# Shaping a nanobody against a Chlamydiota thioredoxin

This site on a Chlamydiota thioredoxin asks a binder to satisfy both nonpolar and polar groups at close quarters. The large indole of W30 lies near the acids D29 and D59, while neighboring loops expose backbone groups that need well-aligned hydrogen-bond partners.

Target sequence: MSEFIKEILEDDFDKETRQGTMLIDFFADWCGPCRQLTPILEEVAKEVKEVNFIKINIDAAQTVAARLEITSIPTLVLLKDGKEVDRVVGLIEADDLKTFLAKA

Starting nanobody: QVQLQESGGGLVQAGGSLRLSCAASGSTSSIVATDWDRQAPGKQRELVATILSDGRTKYADSVKGRFTISRDNAKNTVYLQMNSLKPEDTAVYYCNAGARENPYFASFYWGQGTQVTVSS

A model of the two together, with the target as the first chain:
């Protein structure tokens, strides 16, 4: 269990992402690069406290994934107050992730 | 790229059986997971069954003992055998596949769906 990344369910997506700066990790358990991304997210979350790190398993959230047009994983979506700022597809290093987060 | 085509849906009476097929084409050797999920009117889509490339399977509790997922590698087709059908199984059933692309990401592909209607 990660103390820095909150896993949410599809029913809670809109409520959890309505306000604030959110980084959303779309993942699946069968996805190798998704598992490799988790420790990188945890490292950055310890340093970037103003961003809320959450993750959602697409196997249990296909309506949200379809609505956001997620076709590759991992996909990181950056939201500010419910509005998408930008997204990144694929495994990313911590320094590049910090640069990405600064866009919000 | 992977394309998926579902078939085998239809109208069946409670207690009956149907077999759904999910035929895959394109880069099928890259598929690592194939799922069946379903969406009933007014409800959220739910995972029904999964088969991994190594043959492992998982099922939703609501279908365990009644549904069986299987794969025919020669035909690149995944099946969902649905027995002892109930009106609650009425839904659009979707085939989905996860495919390994490279060390950095995997792709996820959705089928168009096939309607299953179970009459009481």
């Amino acid at each position: 269990m990660s103390e820095f990344i909150k896993e949410i369910l599809e029913d809670d997506f809109d409520k959890e992402t309505r306000q604030g700066t959110m980084l959303i990790d779309f993942f699946a358990d069968w996805c190798g690069p998704c598992r490799q991304l988790t420790p990188i997210l945890e490292e950055v979350a310890k340093e970037v406290k103003e961003v809320n790190f959450i993750k959602i398993n697409i196997d249990a959230a296909q309506t949200v994934a379809a609505r956001l047009e997620i076709t590759s994983i991992p996909t990181l979506v950056l939201l500010k107050d419910g509005k998408e700022v930008d997204r990144v597809v694929g495994l990313i290093e911590a320094d590049d992730l910090k640069t990405f987060l600064a866009k919000a | 790229q992977v394309q998926l085509q579902e078939s085998g849906g239809g109208l069946v009476q409670a207690g009956g059986s149907l077999r759904l097929s999910c035929a895959a084409s394109g880069s099928t050797s890259s598929i690592v997971a194939t799922d069946w999920d379903r969406q009933a009117p007014g409800k959220q889509r739910e995972l029904v069954a999964t088969i991994l490339s190594d043959g492992r399977t998982k099922y939703a509790d609501s279908v365990k003992g009644r549904f069986t997922i299987s794969r025919d590698n020669a035909k690149n087709t995944v099946y969902l055998q649905m027995n002892s059908l109930k009106p609650e199984d009425t839904a659009v059933y979707y085939c989905n596949a996860g495919a390994r692309e490279n060390p950095y990401f995997a792709s996820f592909y959705w089928g168009q769906g096939t309607q299953v209607t179970v009459s009481s």

Numbering is sequential along each chain and follows no antibody scheme. All structures and binding outcomes here come from computation, not from measurement.

At the start, the nanobody's CDR3 pairs backbone to backbone with target T71, I73 and L91. CDR1 and CDR3 side chains rest against target W30, and framework residues reach target D11 and Q62. Each round makes substitutions in the incumbent, the best design so far, and is compared with it.

## Round 1: G98K

G98K is predicted to boost binding and is carried forward. The CDR3 glycine only grazes target W30, whereas lysine packs against it, so covering the indole may be the benefit. Other contacts shift too: binder E101 hydrogen-bonds to the target's G32 backbone, binder V32 and A33 leave W30, and binder D35 no longer sits near the like charge of target D59.

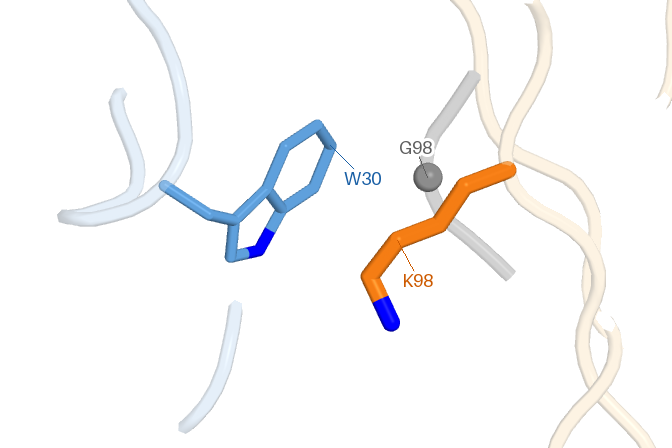
G98K beside target W30, with the old side chain gray, the new one orange and target residues blue. The close-ups each come from a single predicted structure, whose polar contacts are dashed; the description keeps to bonds found in a majority of the models.

## Round 2: P103N

P103N scores below the incumbent and is dropped. Either residue at this CDR3 position merely brushes target P33, Q36 and L91. Binder K98 gains a salt bridge to target D59, but the hydrogen bonds from binder R45 to Q62 and E101 to G32 disappear. Proline restricts backbone motion, so its value may lie in shaping the loop.

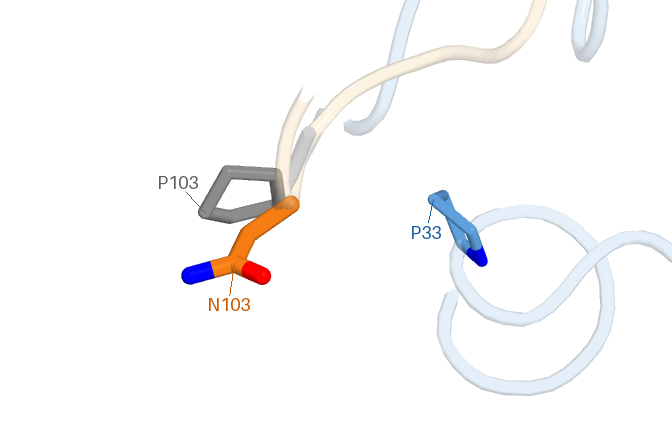
P103N near target P33.

## Round 3: E101G+A106E+F108N

E101G+A106E+F108N is strongly disfavored by the calculation, which finds no reliable placement for the nanobody. The substitutions remove a hydrogen-bond partner for target G32, put a charge where alanine meets target W30, and take away the ring lying against target I58 and I70 through I73. Any of these could be responsible, and none is kept.

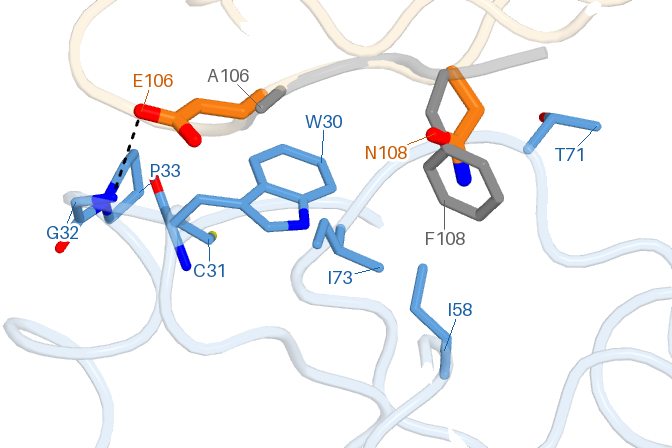
F108N and A106E with target W30, G32, I58, T71 and I73.

## Round 4: E101F+Y104F+A106K

E101F+Y104F+A106K is expected to be a much weaker binder, again without a dependable pose. Phenylalanine cannot reproduce the side-chain hydrogen bond from binder E101 to target G32, and lysine is far longer than the alanine beside target W30 and I73. Y104F removes only a hydroxyl and seems milder, but the effects cannot be separated.

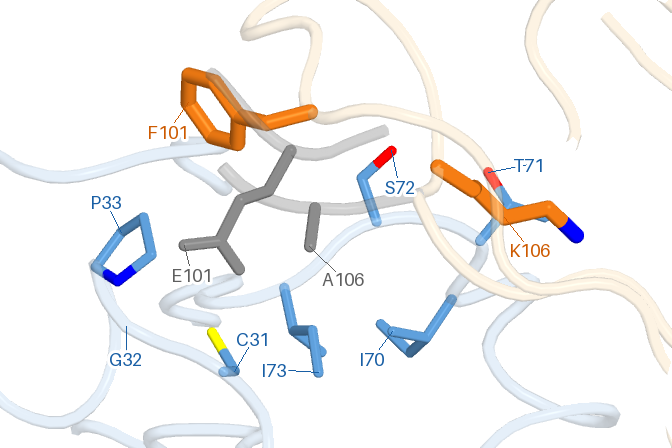
E101F and A106K, laid onto the earlier design's pose, near target G32, P33, S72 and I73.

## Round 5: F108R

With F108R, the modelled interaction gets much weaker and the binding geometry becomes uncertain. The incumbent's phenylalanine packs against target W30, I58 and I70 through I73, while its backbone bonds to T71. A flexible, charged arginine probably fills this largely nonpolar recess poorly, even with target D59 nearby.

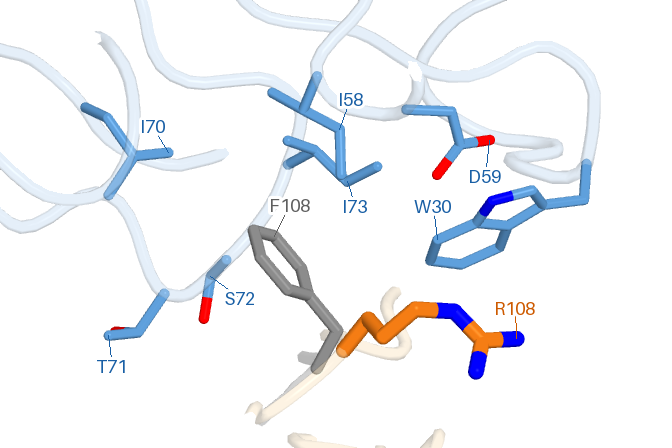
F108R, laid onto the earlier design's pose, among target W30, I58, D59, T71 and I73.

## Round 6: A106P

A106P is predicted to diminish binding sharply, and no convincing complex emerges. Binder A106 touches target W30 and pairs with the backbone of target I73. Proline lacks an amide hydrogen and constrains the chain, either of which could disrupt that pairing.

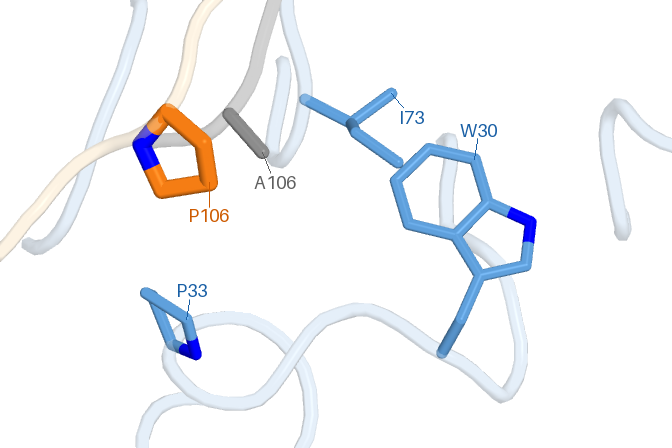
A106P with target W30, P33 and I73.

## Round 7: R100E

The calculation favors R100E, which joins G98K in the incumbent. The CDR3 arginine has no lasting target contact, while glutamate hydrogen-bonds to the target's G32 backbone, taking over from binder E101. G32 lies at the start of a helix, where free amide hydrogens often suit a carboxylate. Binder V32 and A33 return to target W30, although D35 is again close to target D59 and R45 lets go of target Q62.

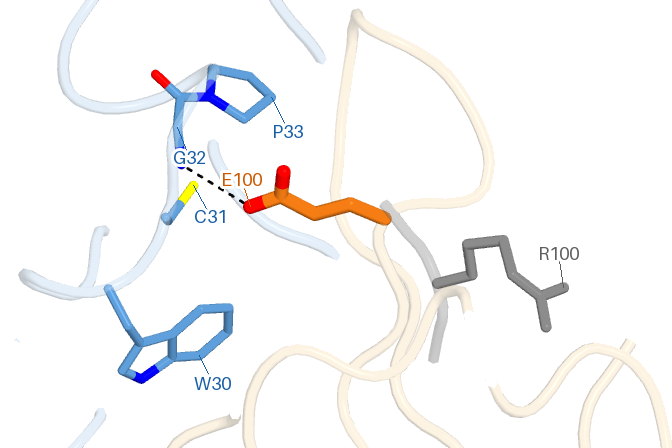
R100E beside target W30, C31, G32 and P33.

## Round 8: Y104V+F105W+F108D

Y104V+F105W+F108D scores below the incumbent. Valine preserves the backbone bond to target L91, and tryptophan lies against target S72 instead of V89 and G90. Aspartate touches target W30 but gives up phenylalanine's broad packing and its T71 backbone bond, and brings a negative charge near target D59. That makes F108D the likeliest cause, though it is not tested alone.

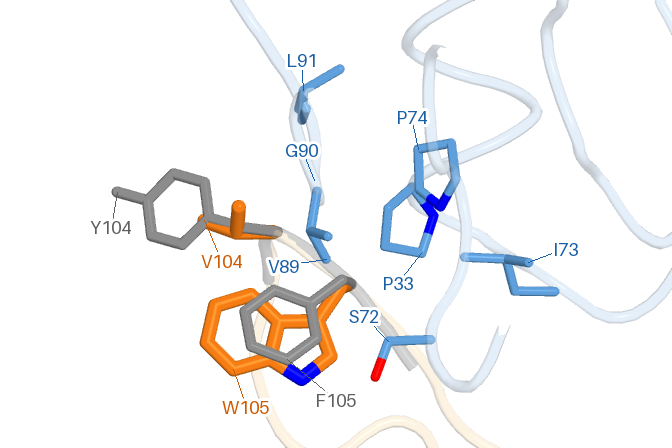
F105W and Y104V with target S72, V89, G90 and L91.

## Round 9: L52Y

L52Y is expected to be a weaker binder and is set aside. Both side chains at this CDR2 position pack against target W30. With tyrosine, binder A33 loses that indole, and binder F108 gains it while leaving target S72. The larger ring may disturb how its neighbors fit around W30.

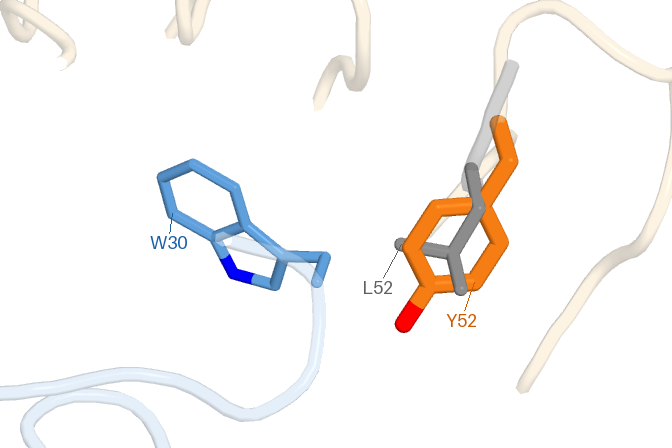
L52Y against target W30.

## Round 10: D35Q+F105Y+F108Y

The modelled interaction gets weaker with D35Q+F105Y+F108Y. Glutamine in CDR1 removes the like-charge pairing with target D59 but finds no stable partner. Binder Y108 hydrogen-bonds to target W30 and D59, yet packs less widely along the I70 to I73 loop. Binder Y105 keeps target V89 and loses G90, and binder A33, Q44 and L47 also lose packing. With gains and losses mixed, no single substitution can be blamed.

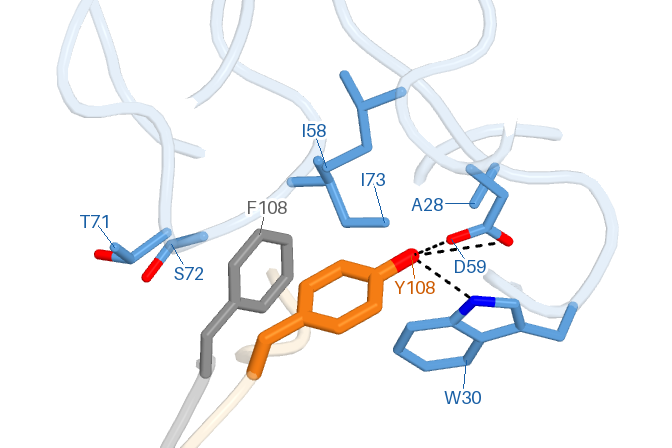
F108Y among target W30, I58, D59, T71 and I73.

## Round 11: D35Q+K98G+F108Y

D35Q+K98G+F108Y is predicted to boost binding greatly and becomes the incumbent, with E100 retained and position 98 restored to glycine. Binder Q35 and Y108 both hydrogen-bond to target D59. The tyrosine also packs against target W30, I58, T71 and I73 and keeps the T71 backbone bond, while G98 scarcely reaches W30. Elsewhere, binder K58 forms a salt bridge with target D29, and binder D37 and R45 engage target Q62.

Round 10 shares D35Q and F108Y, so the contrast lies in restoring G98, keeping F105, or both. Removing lysine may leave more room around W30 and D59, but the gain belongs to the combination.

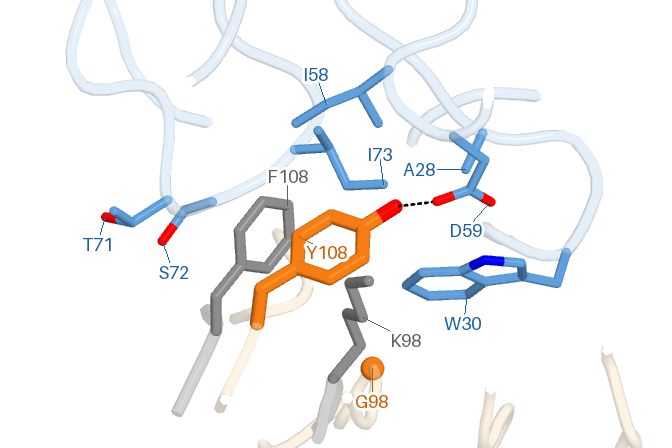
F108Y and K98G with target W30, I58, D59, T71 and I73.

## Round 12: E100D

E100D scores far below the incumbent. Aspartate keeps the charge but is one methylene shorter, and the hydrogen bond to the target's G32 backbone vanishes. Binder D37 and S107 also lose their bonds to target Q62 and S72. Charge alone is evidently insufficient, and reach probably matters.

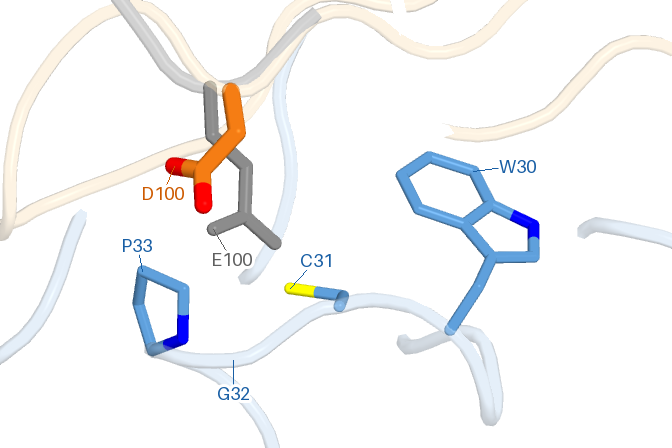
E100D near target C31, G32 and P33.

## Round 13: E100Y

E100Y is also expected to be a much weaker binder. Tyrosine still hydrogen-bonds to the target's G32 backbone and adds packing on P33, while binder Y108 loses packing on target T71. These contacts hardly explain so large a drop. Together with round 12, the result suggests that both glutamate's length and its charge count.

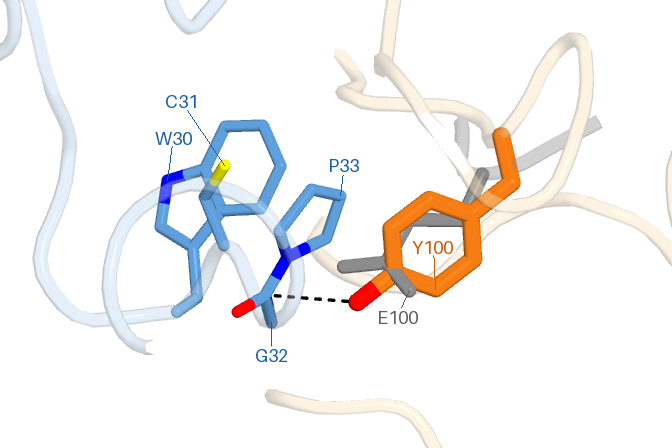
E100Y near target C31, G32 and P33.

## Round 14: A106T

The calculation strongly disfavors A106T. Threonine retains alanine's contact with target W30 and its backbone bond to I73. Farther away, however, binder E100, K58 and D37 lose their links to target G32, D29 and Q62, and Y108 picks up Q62. A branched side chain in this tight spot may displace the nanobody as a whole.

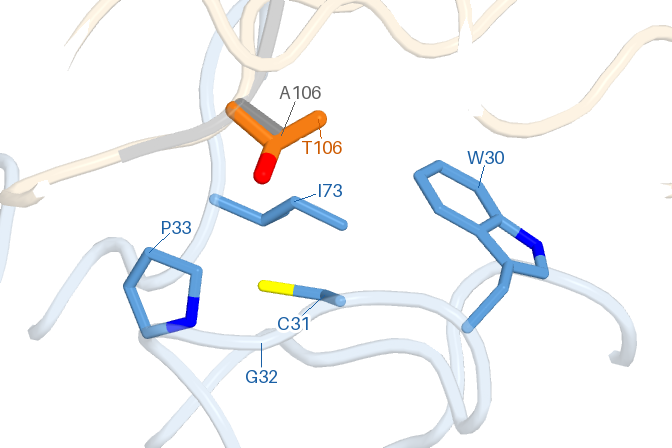
A106T with target W30, G32, P33 and I73.

## Round 15: F105L

F105L leaves predicted binding about the same, so the incumbent stands. Phenylalanine packs on target S72 and V89, whereas leucine settles against G90. This CDR3 position seems to accept a nonpolar side chain without requiring a ring.

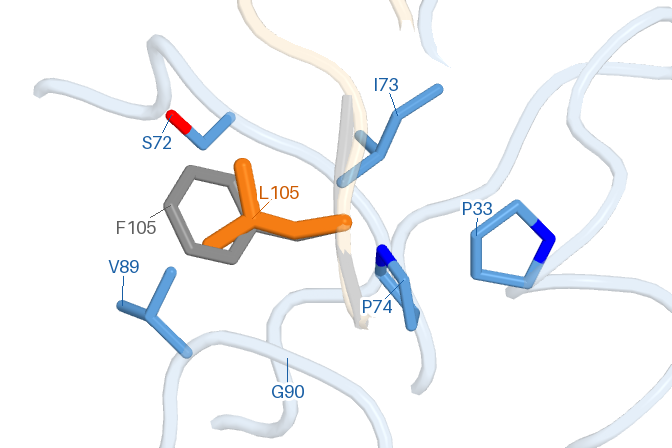
F105L with target S72, V89 and G90.

## Round 16: Q35R+E100M+Y104L

Q35R+E100M+Y104L is predicted to diminish binding severely, even though arginine forms a salt bridge with target D59. Leucine keeps the backbone bond to target L91 and packs against that residue. Methionine touches target P33 but gives up the G32 hydrogen bond, and binder K58 loses target D29. Rounds 12 and 13 make E100M a plausible cause, without clearing the other substitutions.

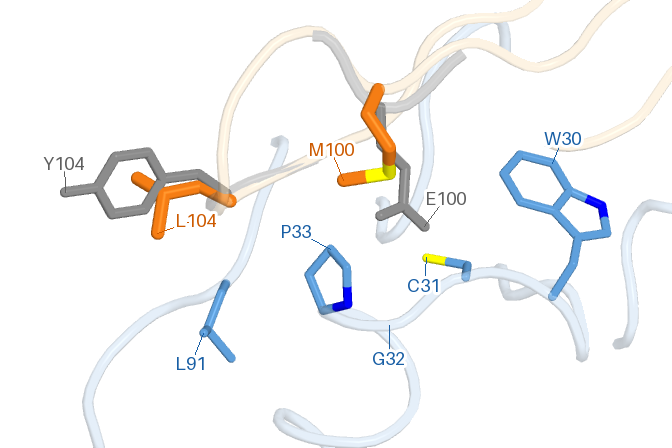
Y104L and E100M with target G32, P33 and L91.

## Round 17: L52G

With L52G, the modelled interaction gets weaker. Leucine's packing on target W30 disappears, as do the hydrogen bonds from binder Q35, D37 and S107 to target D59, Q62 and S72. Since tyrosine also fares worse here, a medium-sized nonpolar side chain appears to fit best.

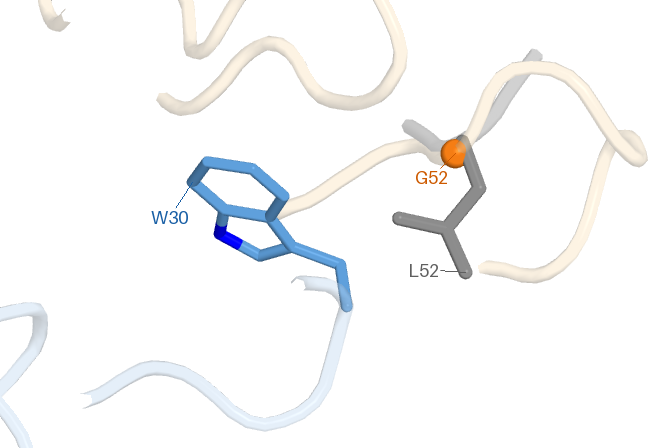
L52G beside target W30.

## Round 18: Y104R

Y104R scores roughly level with the incumbent and is not adopted. Arginine preserves the backbone pairing with target L91 and adds hydrogen bonds to the backbones of target V89 and L91. These bring no clear predicted gain, perhaps because they only replace bonds to water.

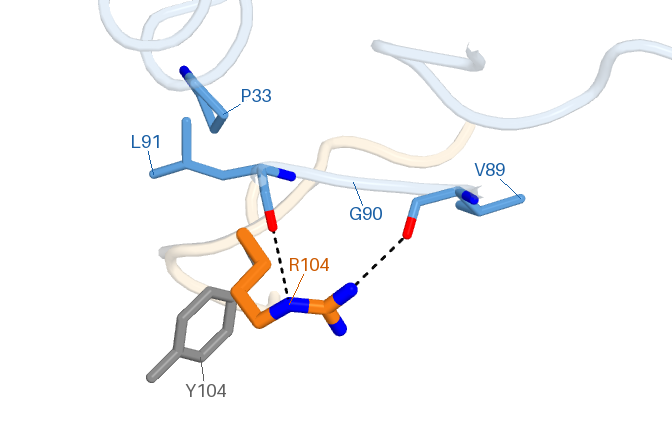
Y104R with target V89, G90 and L91.

## What this target wants from a binder

The best design overall comes from round 11 and differs from the start by D35Q+R100E+F108Y. It is expected to be a much stronger binder, and its modelled interface is a confident one.

Final nanobody: QVQLQESGGGLVQAGGSLRLSCAASGSTSSIVATQWDRQAPGKQRELVATILSDGRTKYADSVKGRFTISRDNAKNTVYLQMNSLKPEDTAVYYCNAGAEENPYFASYYWGQGTQVTVSS

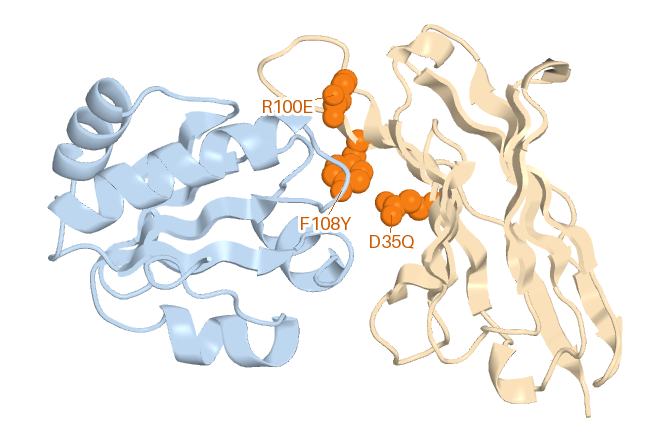
The whole final complex, with the target pale blue, the binder pale orange and side chains that differ from the start as orange spheres.

The predictions favor a CDR3 whose backbone pairs with target T71, I73 and L91 through binder positions 108, 106 and 104. Position 108 suits an aromatic ring against target W30, I58 and I73. Position 106 suits a small alanine, and position 100 a glutamate that reaches the target's G32 backbone. Binder V32, A33 and L52 complete the nonpolar surround of W30.

Around target D59, the favored arrangement uses neutral hydrogen-bond donors, binder Q35 and Y108, though their benefit appears only in the design that also has G98 and F105. Binder K58 and D37 add polar links to target D29 and Q62. Positions 104 and 105 are more forgiving, accepting arginine and leucine respectively.

The calculations argue against proline or added bulk at 106, a charged residue at 108, replacing glutamate at 100 or proline at 103, and either glycine or tyrosine at 52. An extra salt bridge or hydrogen bond does not reliably improve predicted binding, particularly when contacts elsewhere are lost to make it.